Target, a bacterial indolepyruvate ferredoxin oxidoreductase (possibly a single domain): MDKIDFLFVGVGGQGVLTASRLVSSVGFKSGYDVKLTEVHGMAQRGGSVESAVRLAKKVHSPLLSKGEVDFLVAFECLEAARYLEYLKPDGKLLVSDEMLPPLSVISGKAEYPVDIMDKIKDLGFDFDLVNASKLAKDVGNPKTINIIMMGLLSKYLDIPEDLWIESIKESLPERLHEINLKAFMVGRKYE

Starting binder, a 125-residue nanobody: QVQLVETGGGLVQTGGSLRLSCKASGRTKSIRVVGWFRQAPGKERDFVAKIGWYDGGTTYADSVKGRFTISRDNASNMVYLLMNNLKPEDTAVYYCAAGIRYGASGERVSDYDYWGQGTQVTVSS

Residues are numbered sequentially along each chain, without an antibody numbering scheme. All structures and binding effects were computed, and none was measured experimentally.

The target site combined acidic loop residues (D70, D90, D126, D158) with hydrophobic side chains such as F71, Y156 and L157. In the binder's CDR1, R27 formed salt bridges with target D126 and D128, K29 hydrogen-bonded to the backbone of target G124, and R32 paired with target D90. Y54 of CDR2 also rested against that aspartate. In CDR3, I100 and R101 lay against target Y156, Y102 met target D70 and F71, and R101 and R108 formed salt bridges with target D158.

Each step changed the parent sequence, meaning the best binder up to that point.

## Step 1: Y102G

In this binder, Y102G sharply reduced predicted binding. The tyrosine had rested against target D70 and F71 while its backbone hydrogen-bonded to those of target Y156 and D158. With glycine, the complex could not be modelled reliably. Removing the ring probably cost packing and loosened the loop.

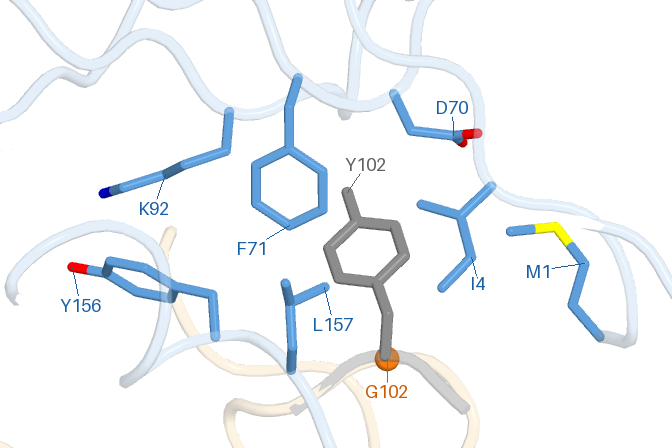
Y102G overlaid on the parent pose, with the old side chain gray, the new residue orange and target residues, including D70, F71 and Y156, blue. In every panel, a dashed line is a polar contact in that particular model; the description keeps to bonds found in a majority of the models.

## Step 2: Y102F

Here Y102F raised predicted binding. Phenylalanine kept the packing against target D70 and F71 and the same backbone hydrogen bonds, so the contacts alone did not explain the gain. A ring without a hydroxyl may be easier to bury in these partly hydrophobic surroundings. This variant became the parent sequence.

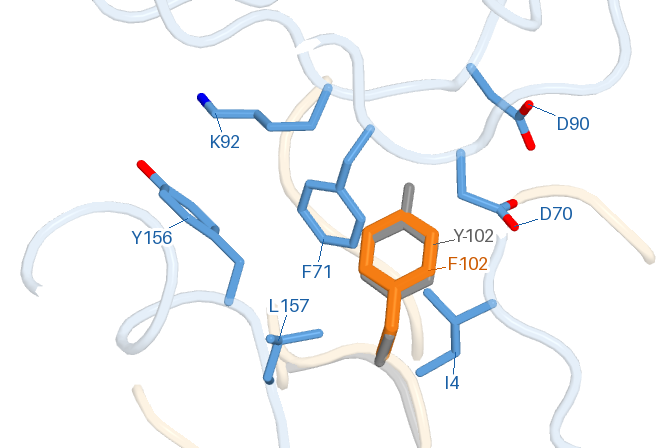
Y102F beside target I4, D70, F71 and Y156.

## Step 3: R27N/F102V

For the R27N/F102V variant, the computed affinity declined steeply, and no dependable binding mode emerged. Asparagine lacked the charge that had paired R27 with target D126 and D128, and valine was probably too short to replace the ring against target F71. Either change could have caused the loss.

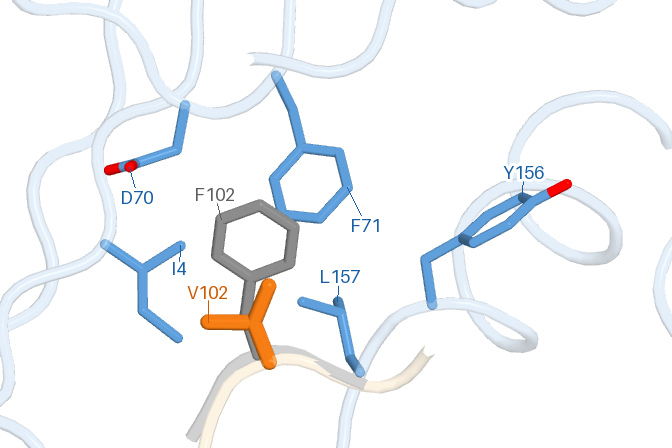
F102V beside target I4, D70 and F71.

## Step 4: E107D

All told, the E107D variant was predicted to bind the target about as well as the parent sequence. Neither glutamate nor the shorter aspartate made a lasting target contact from this CDR3 position, and the charge was conserved. The change was not adopted at this step.

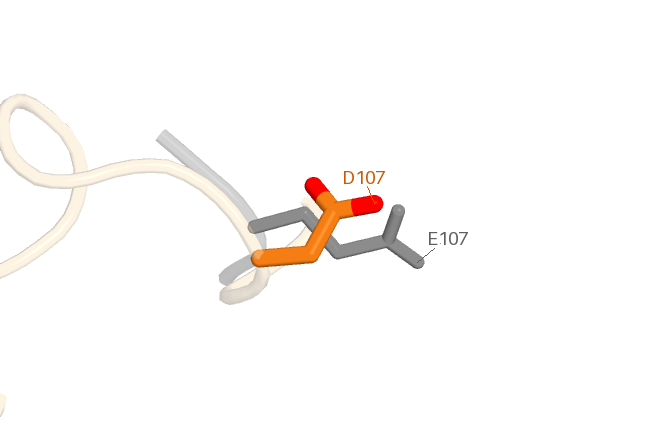
E107D, with no target residue near enough to be drawn.

## Step 5: G103L/E107D

In this binder, G103L/E107D boosted predicted binding. G103 in CDR3 had only grazed target D158, whereas leucine reached a hydrophobic patch formed by target I4, Y32 and I159. Binder R27 also gained packing against target D126, while D107 still had no stable partner. Because E107D alone had been neutral, the gain most likely came from leucine covering nonpolar surface that glycine could not reach. Both changes joined Y102F in the parent sequence.

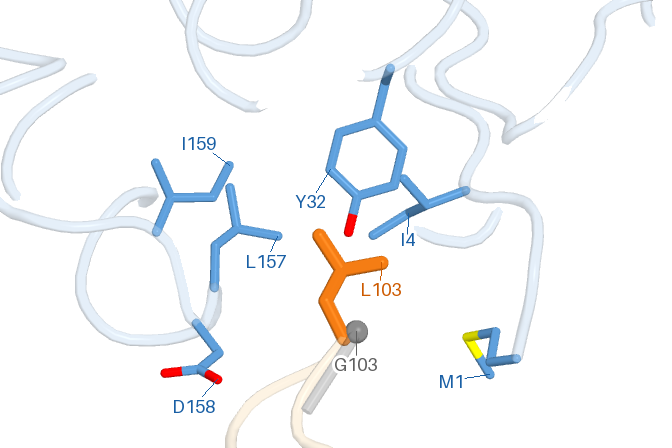
G103L beside target I4, Y32 and I159.

## Step 6: R27K/S30T

Here R27K/S30T greatly lowered modelled binding. Threonine hydrogen-bonded to target D126, which S30 had only brushed. Lysine, however, kept none of the contacts of R27, including the salt bridges to target D126 and D128 and a hydrogen bond to the backbone of target F127. This suggested that arginine's broad guanidinium group offered more than charge, although the two changes were not separated.

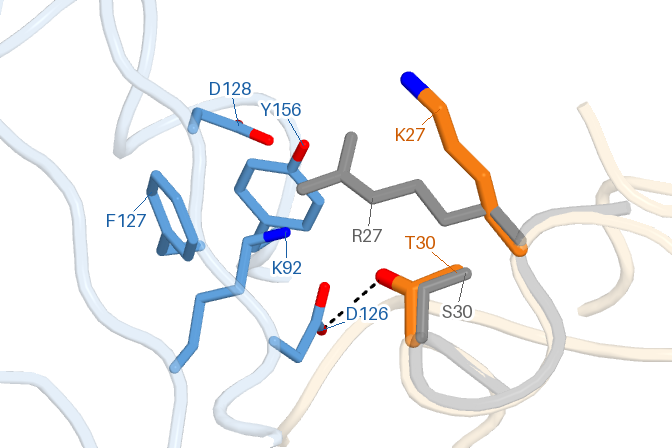
R27K/S30T near target D126, F127 and D128.

## Step 7: F102R

For the F102R variant, the predicted affinity declined severely, and the binder could not be placed with confidence. In the parent sequence, F102 sat among target M1, I4, D70 and F71. Burying a charge in this largely nonpolar pocket was probably too costly, even with an aspartate nearby.

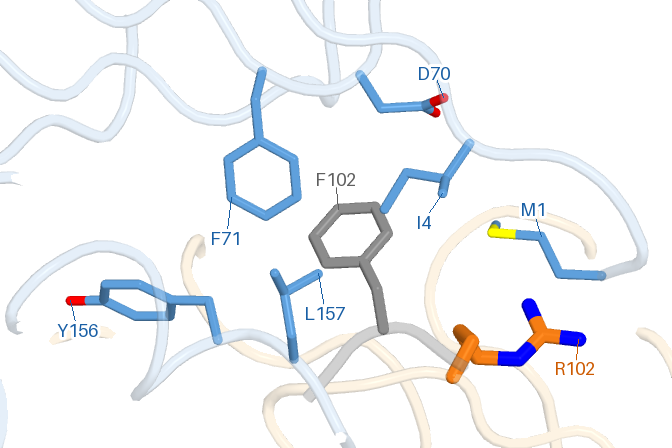
F102R overlaid on the parent pose, with target M1, I4, D70 and F71.

## Step 8: S30Y

All told, the S30Y variant was predicted to bind the target more weakly. Where serine had made little contact, tyrosine lay against target K92, D126 and Y156 and added hydrogen bonds to the first two. Binder F102 also gained contact with target K92, and R27 no longer sat near that like charge. However, binder R27 and K29 both lost their packing against target D126. The bulky ring may have displaced CDR1 contacts worth more than those it added.

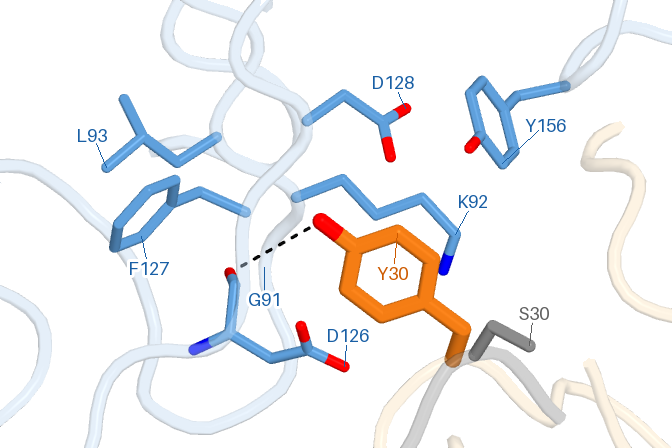
S30Y beside target K92, D126 and Y156.

## Step 9: R27F/R101W

In this binder, R27F/R101W strongly reduced computed binding and left no reliable model of the complex. R27 had paired with target D126 and D128, and R101 with target D158. Neutral aromatic rings cannot form these salt bridges, which plausibly explained the loss, though each change's share was unknown.

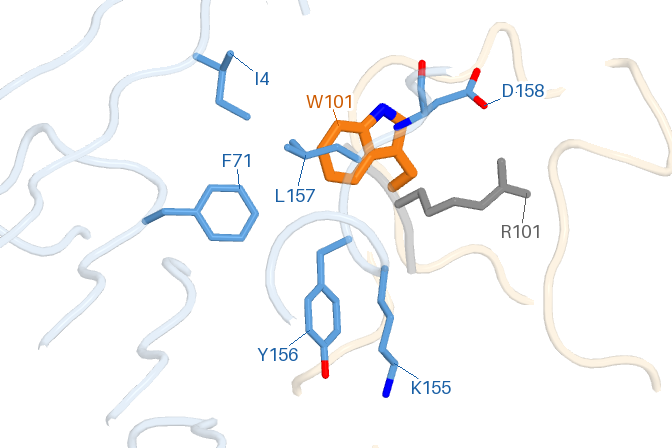
R101W overlaid on the parent pose, with target Y156, L157 and D158.

## Step 10: F102N/A104R

Here F102N/A104R lowered predicted binding by a wide margin, and the binding mode became uncertain. Small, polar asparagine was probably a poor substitute for the ring against target M1, I4 and F71. Arginine may also have crowded the spot where A104 met target D158. The two effects could not be distinguished.

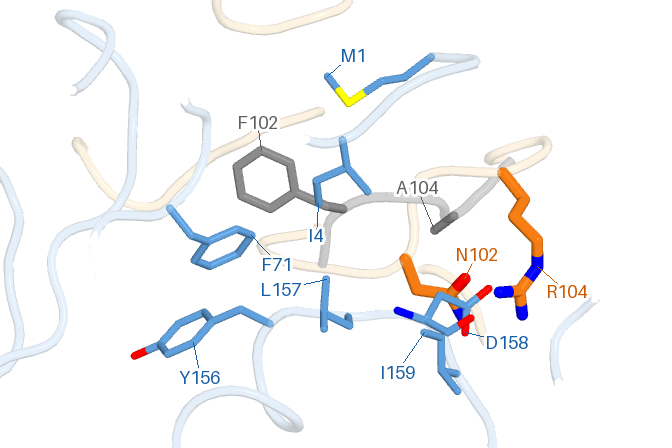
F102N/A104R overlaid on the parent pose, with target I4, F71 and D158.

## Step 11: I100W

For the I100W variant, the modelled affinity declined sharply. Tryptophan lay against target Y156, as isoleucine had, but the neighboring binder residue R101 lost its salt bridge to target D158. Accommodating the larger side chain may have shifted this stretch of CDR3.

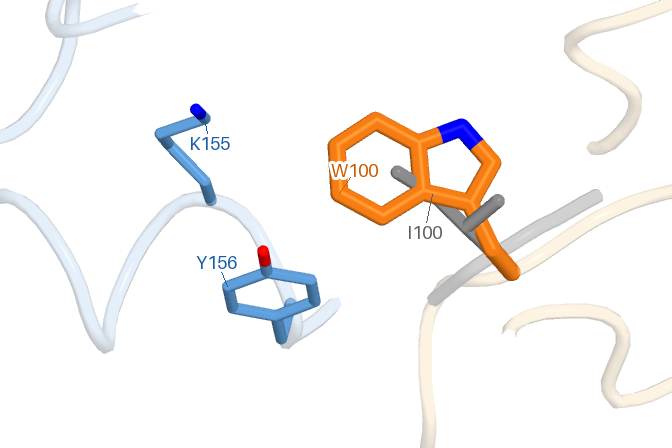
I100W beside target K155 and Y156.

## Step 12: Y54I/L103F

All told, the Y54I/L103F variant was predicted to bind the target much more weakly. Isoleucine preserved the contact with target D90. Phenylalanine still met target I4 and Y32 but no longer I159, and binder R27 lost its packing against target D126. A flat ring may fit the patch less well than branched leucine, although Y54I could also have contributed.

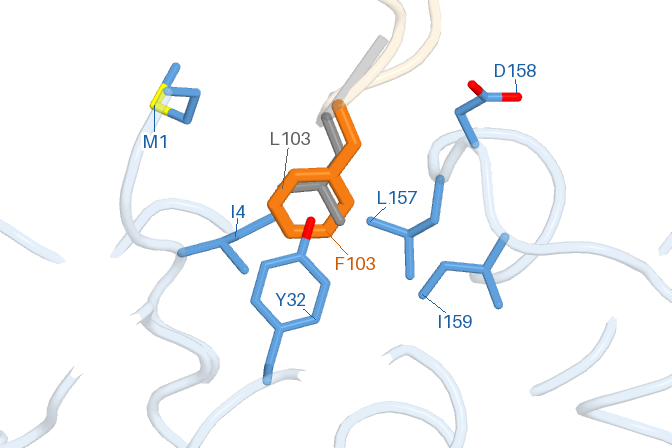
L103F beside target I4, Y32 and I159.

## Step 13: Y54F

In this binder, Y54F reduced predicted binding. The ring stayed against target D90, and binder R32 even gained a salt bridge to that residue, so the contacts did not account for the result. The tyrosine hydroxyl may suit this polar part of the site, in contrast to the surroundings of binder position 102.

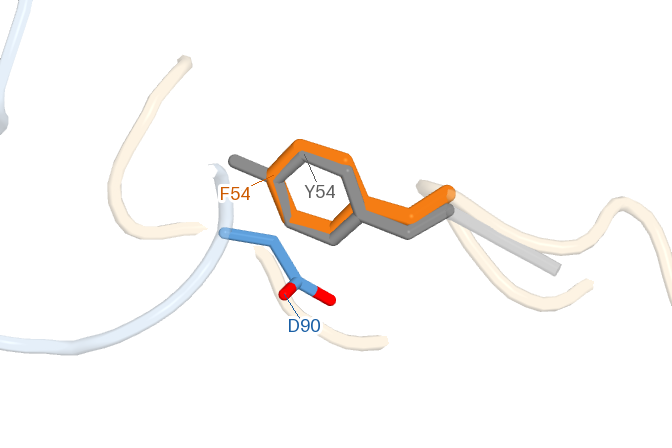
Y54F beside target D90.

## Step 14: S30R/A104R

Here S30R/A104R greatly lowered computed binding, and no trustworthy pose was obtained. S30 had been at the edge of target D126, and A104 had rested against target D158. Although arginine complements both aspartates in charge, one or both positions may have lacked room for it.

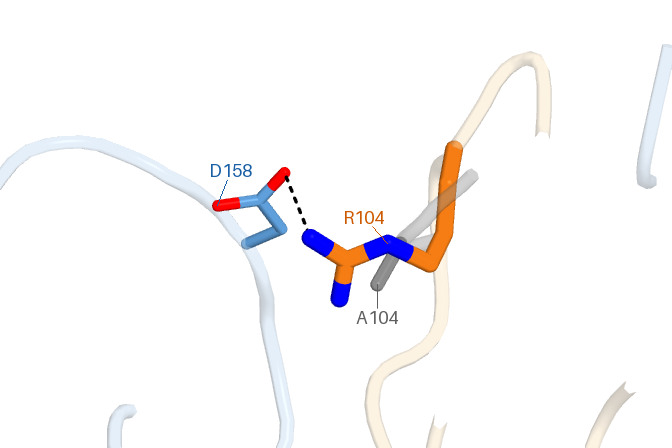
A104R beside target D158.

## Step 15: R101F

For the R101F variant, the predicted affinity declined steeply, leaving the binder's placement uncertain. Arginine had both lain along target Y156 and L157 and paired with target D158. Phenylalanine could offer only nonpolar contact, suggesting that the charged tip mattered.

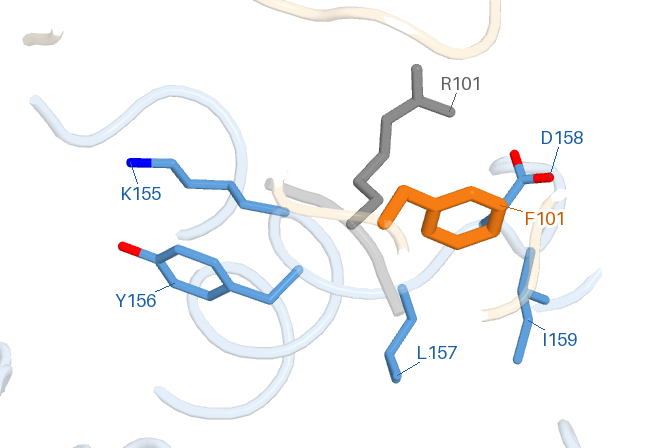
R101F overlaid on the parent pose, with target Y156, L157 and D158.

## Step 16: F102E/L103V

All told, the F102E/L103V variant was expected to bind the target far more weakly, and it gave no convincing complex. Glutamate would put a negative charge into the pocket F102 had filled, next to target D70. Valine would have less reach than leucine toward target I4, Y32 and I159. Either or both could have been responsible.

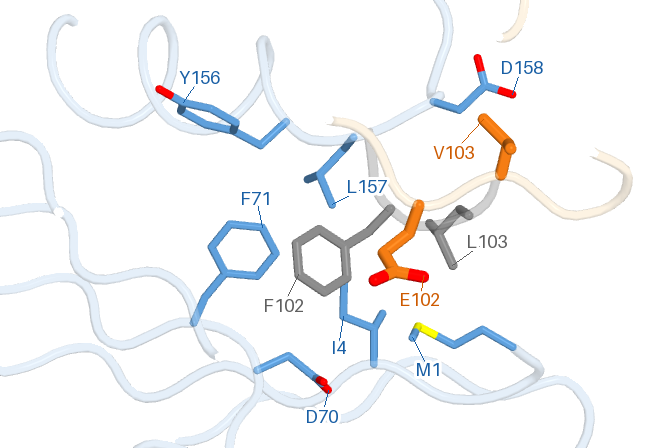
F102E/L103V overlaid on the parent pose, with target M1, I4, D70 and F71.

## Step 17: R27D

In this binder, R27D severely reduced predicted binding, and the interface could not be modelled with confidence. Arginine had engaged target D126, D128 and the F127 backbone. Reversing its charge probably turned attraction to the aspartates into repulsion, outweighing any benefit from nearby target K92.

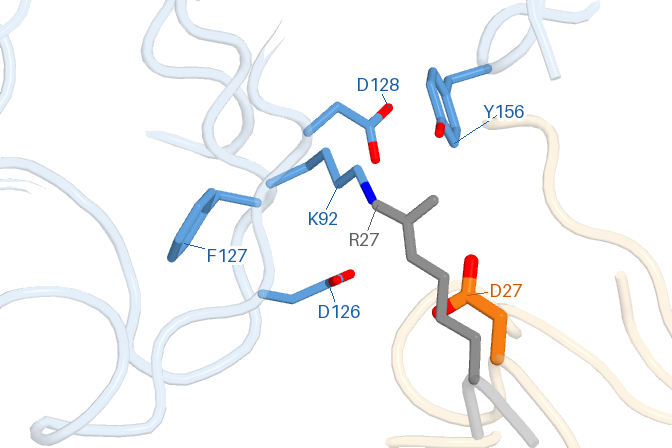
R27D near target K92, D126 and D128.

## Final design

The best design was Y102F/G103L/E107D, obtained in step 5. Its predicted binding was far better than that of the starting binder, and its interface was modelled with moderate confidence.

Final sequence: QVQLVETGGGLVQTGGSLRLSCKASGRTKSIRVVGWFRQAPGKERDFVAKIGWYDGGTTYADSVKGRFTISRDNASNMVYLLMNNLKPEDTAVYYCAAGIRFLASGDRVSDYDYWGQGTQVTVSS

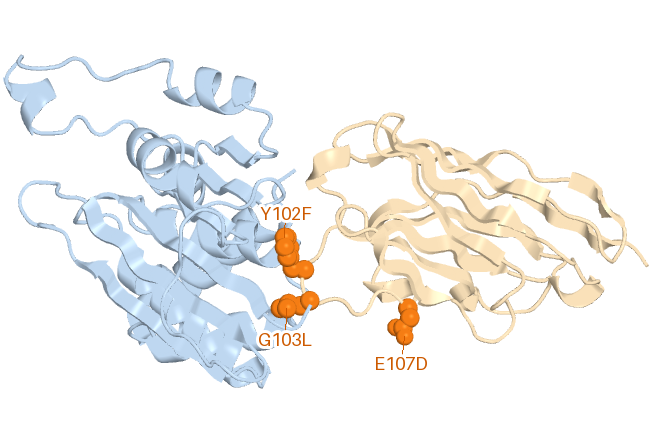
The final complex, with the target pale blue, the binder pale orange and the Y102F/G103L/E107D side chains as orange spheres.

## What the target wants from a binder

The predictions favored a hydrophobic pair in CDR3 supported by arginine salt bridges. Phenylalanine was the best residue tried at binder position 102, against target M1, I4, D70 and F71, and leucine at 103 covered target I4, Y32 and I159. Arginine was favored at binder position 27, facing target D126 and D128, and at 101, facing target D158. Around these, the models preferred that the binder keep I100, Y54 and the small residues S30 and A104. Position 107 accepted either acidic residue.

The predictions disfavored removing the ring or adding charge at binder position 102, replacing either arginine, and enlarging positions 30 or 100. Variants carrying phenylalanine or valine at 103, or arginine at 104, also fared poorly, though these changes were only tested alongside others. Added bulk was favored only where it reached uncovered hydrophobic surface and left the salt bridges of binder R27 and R101 intact.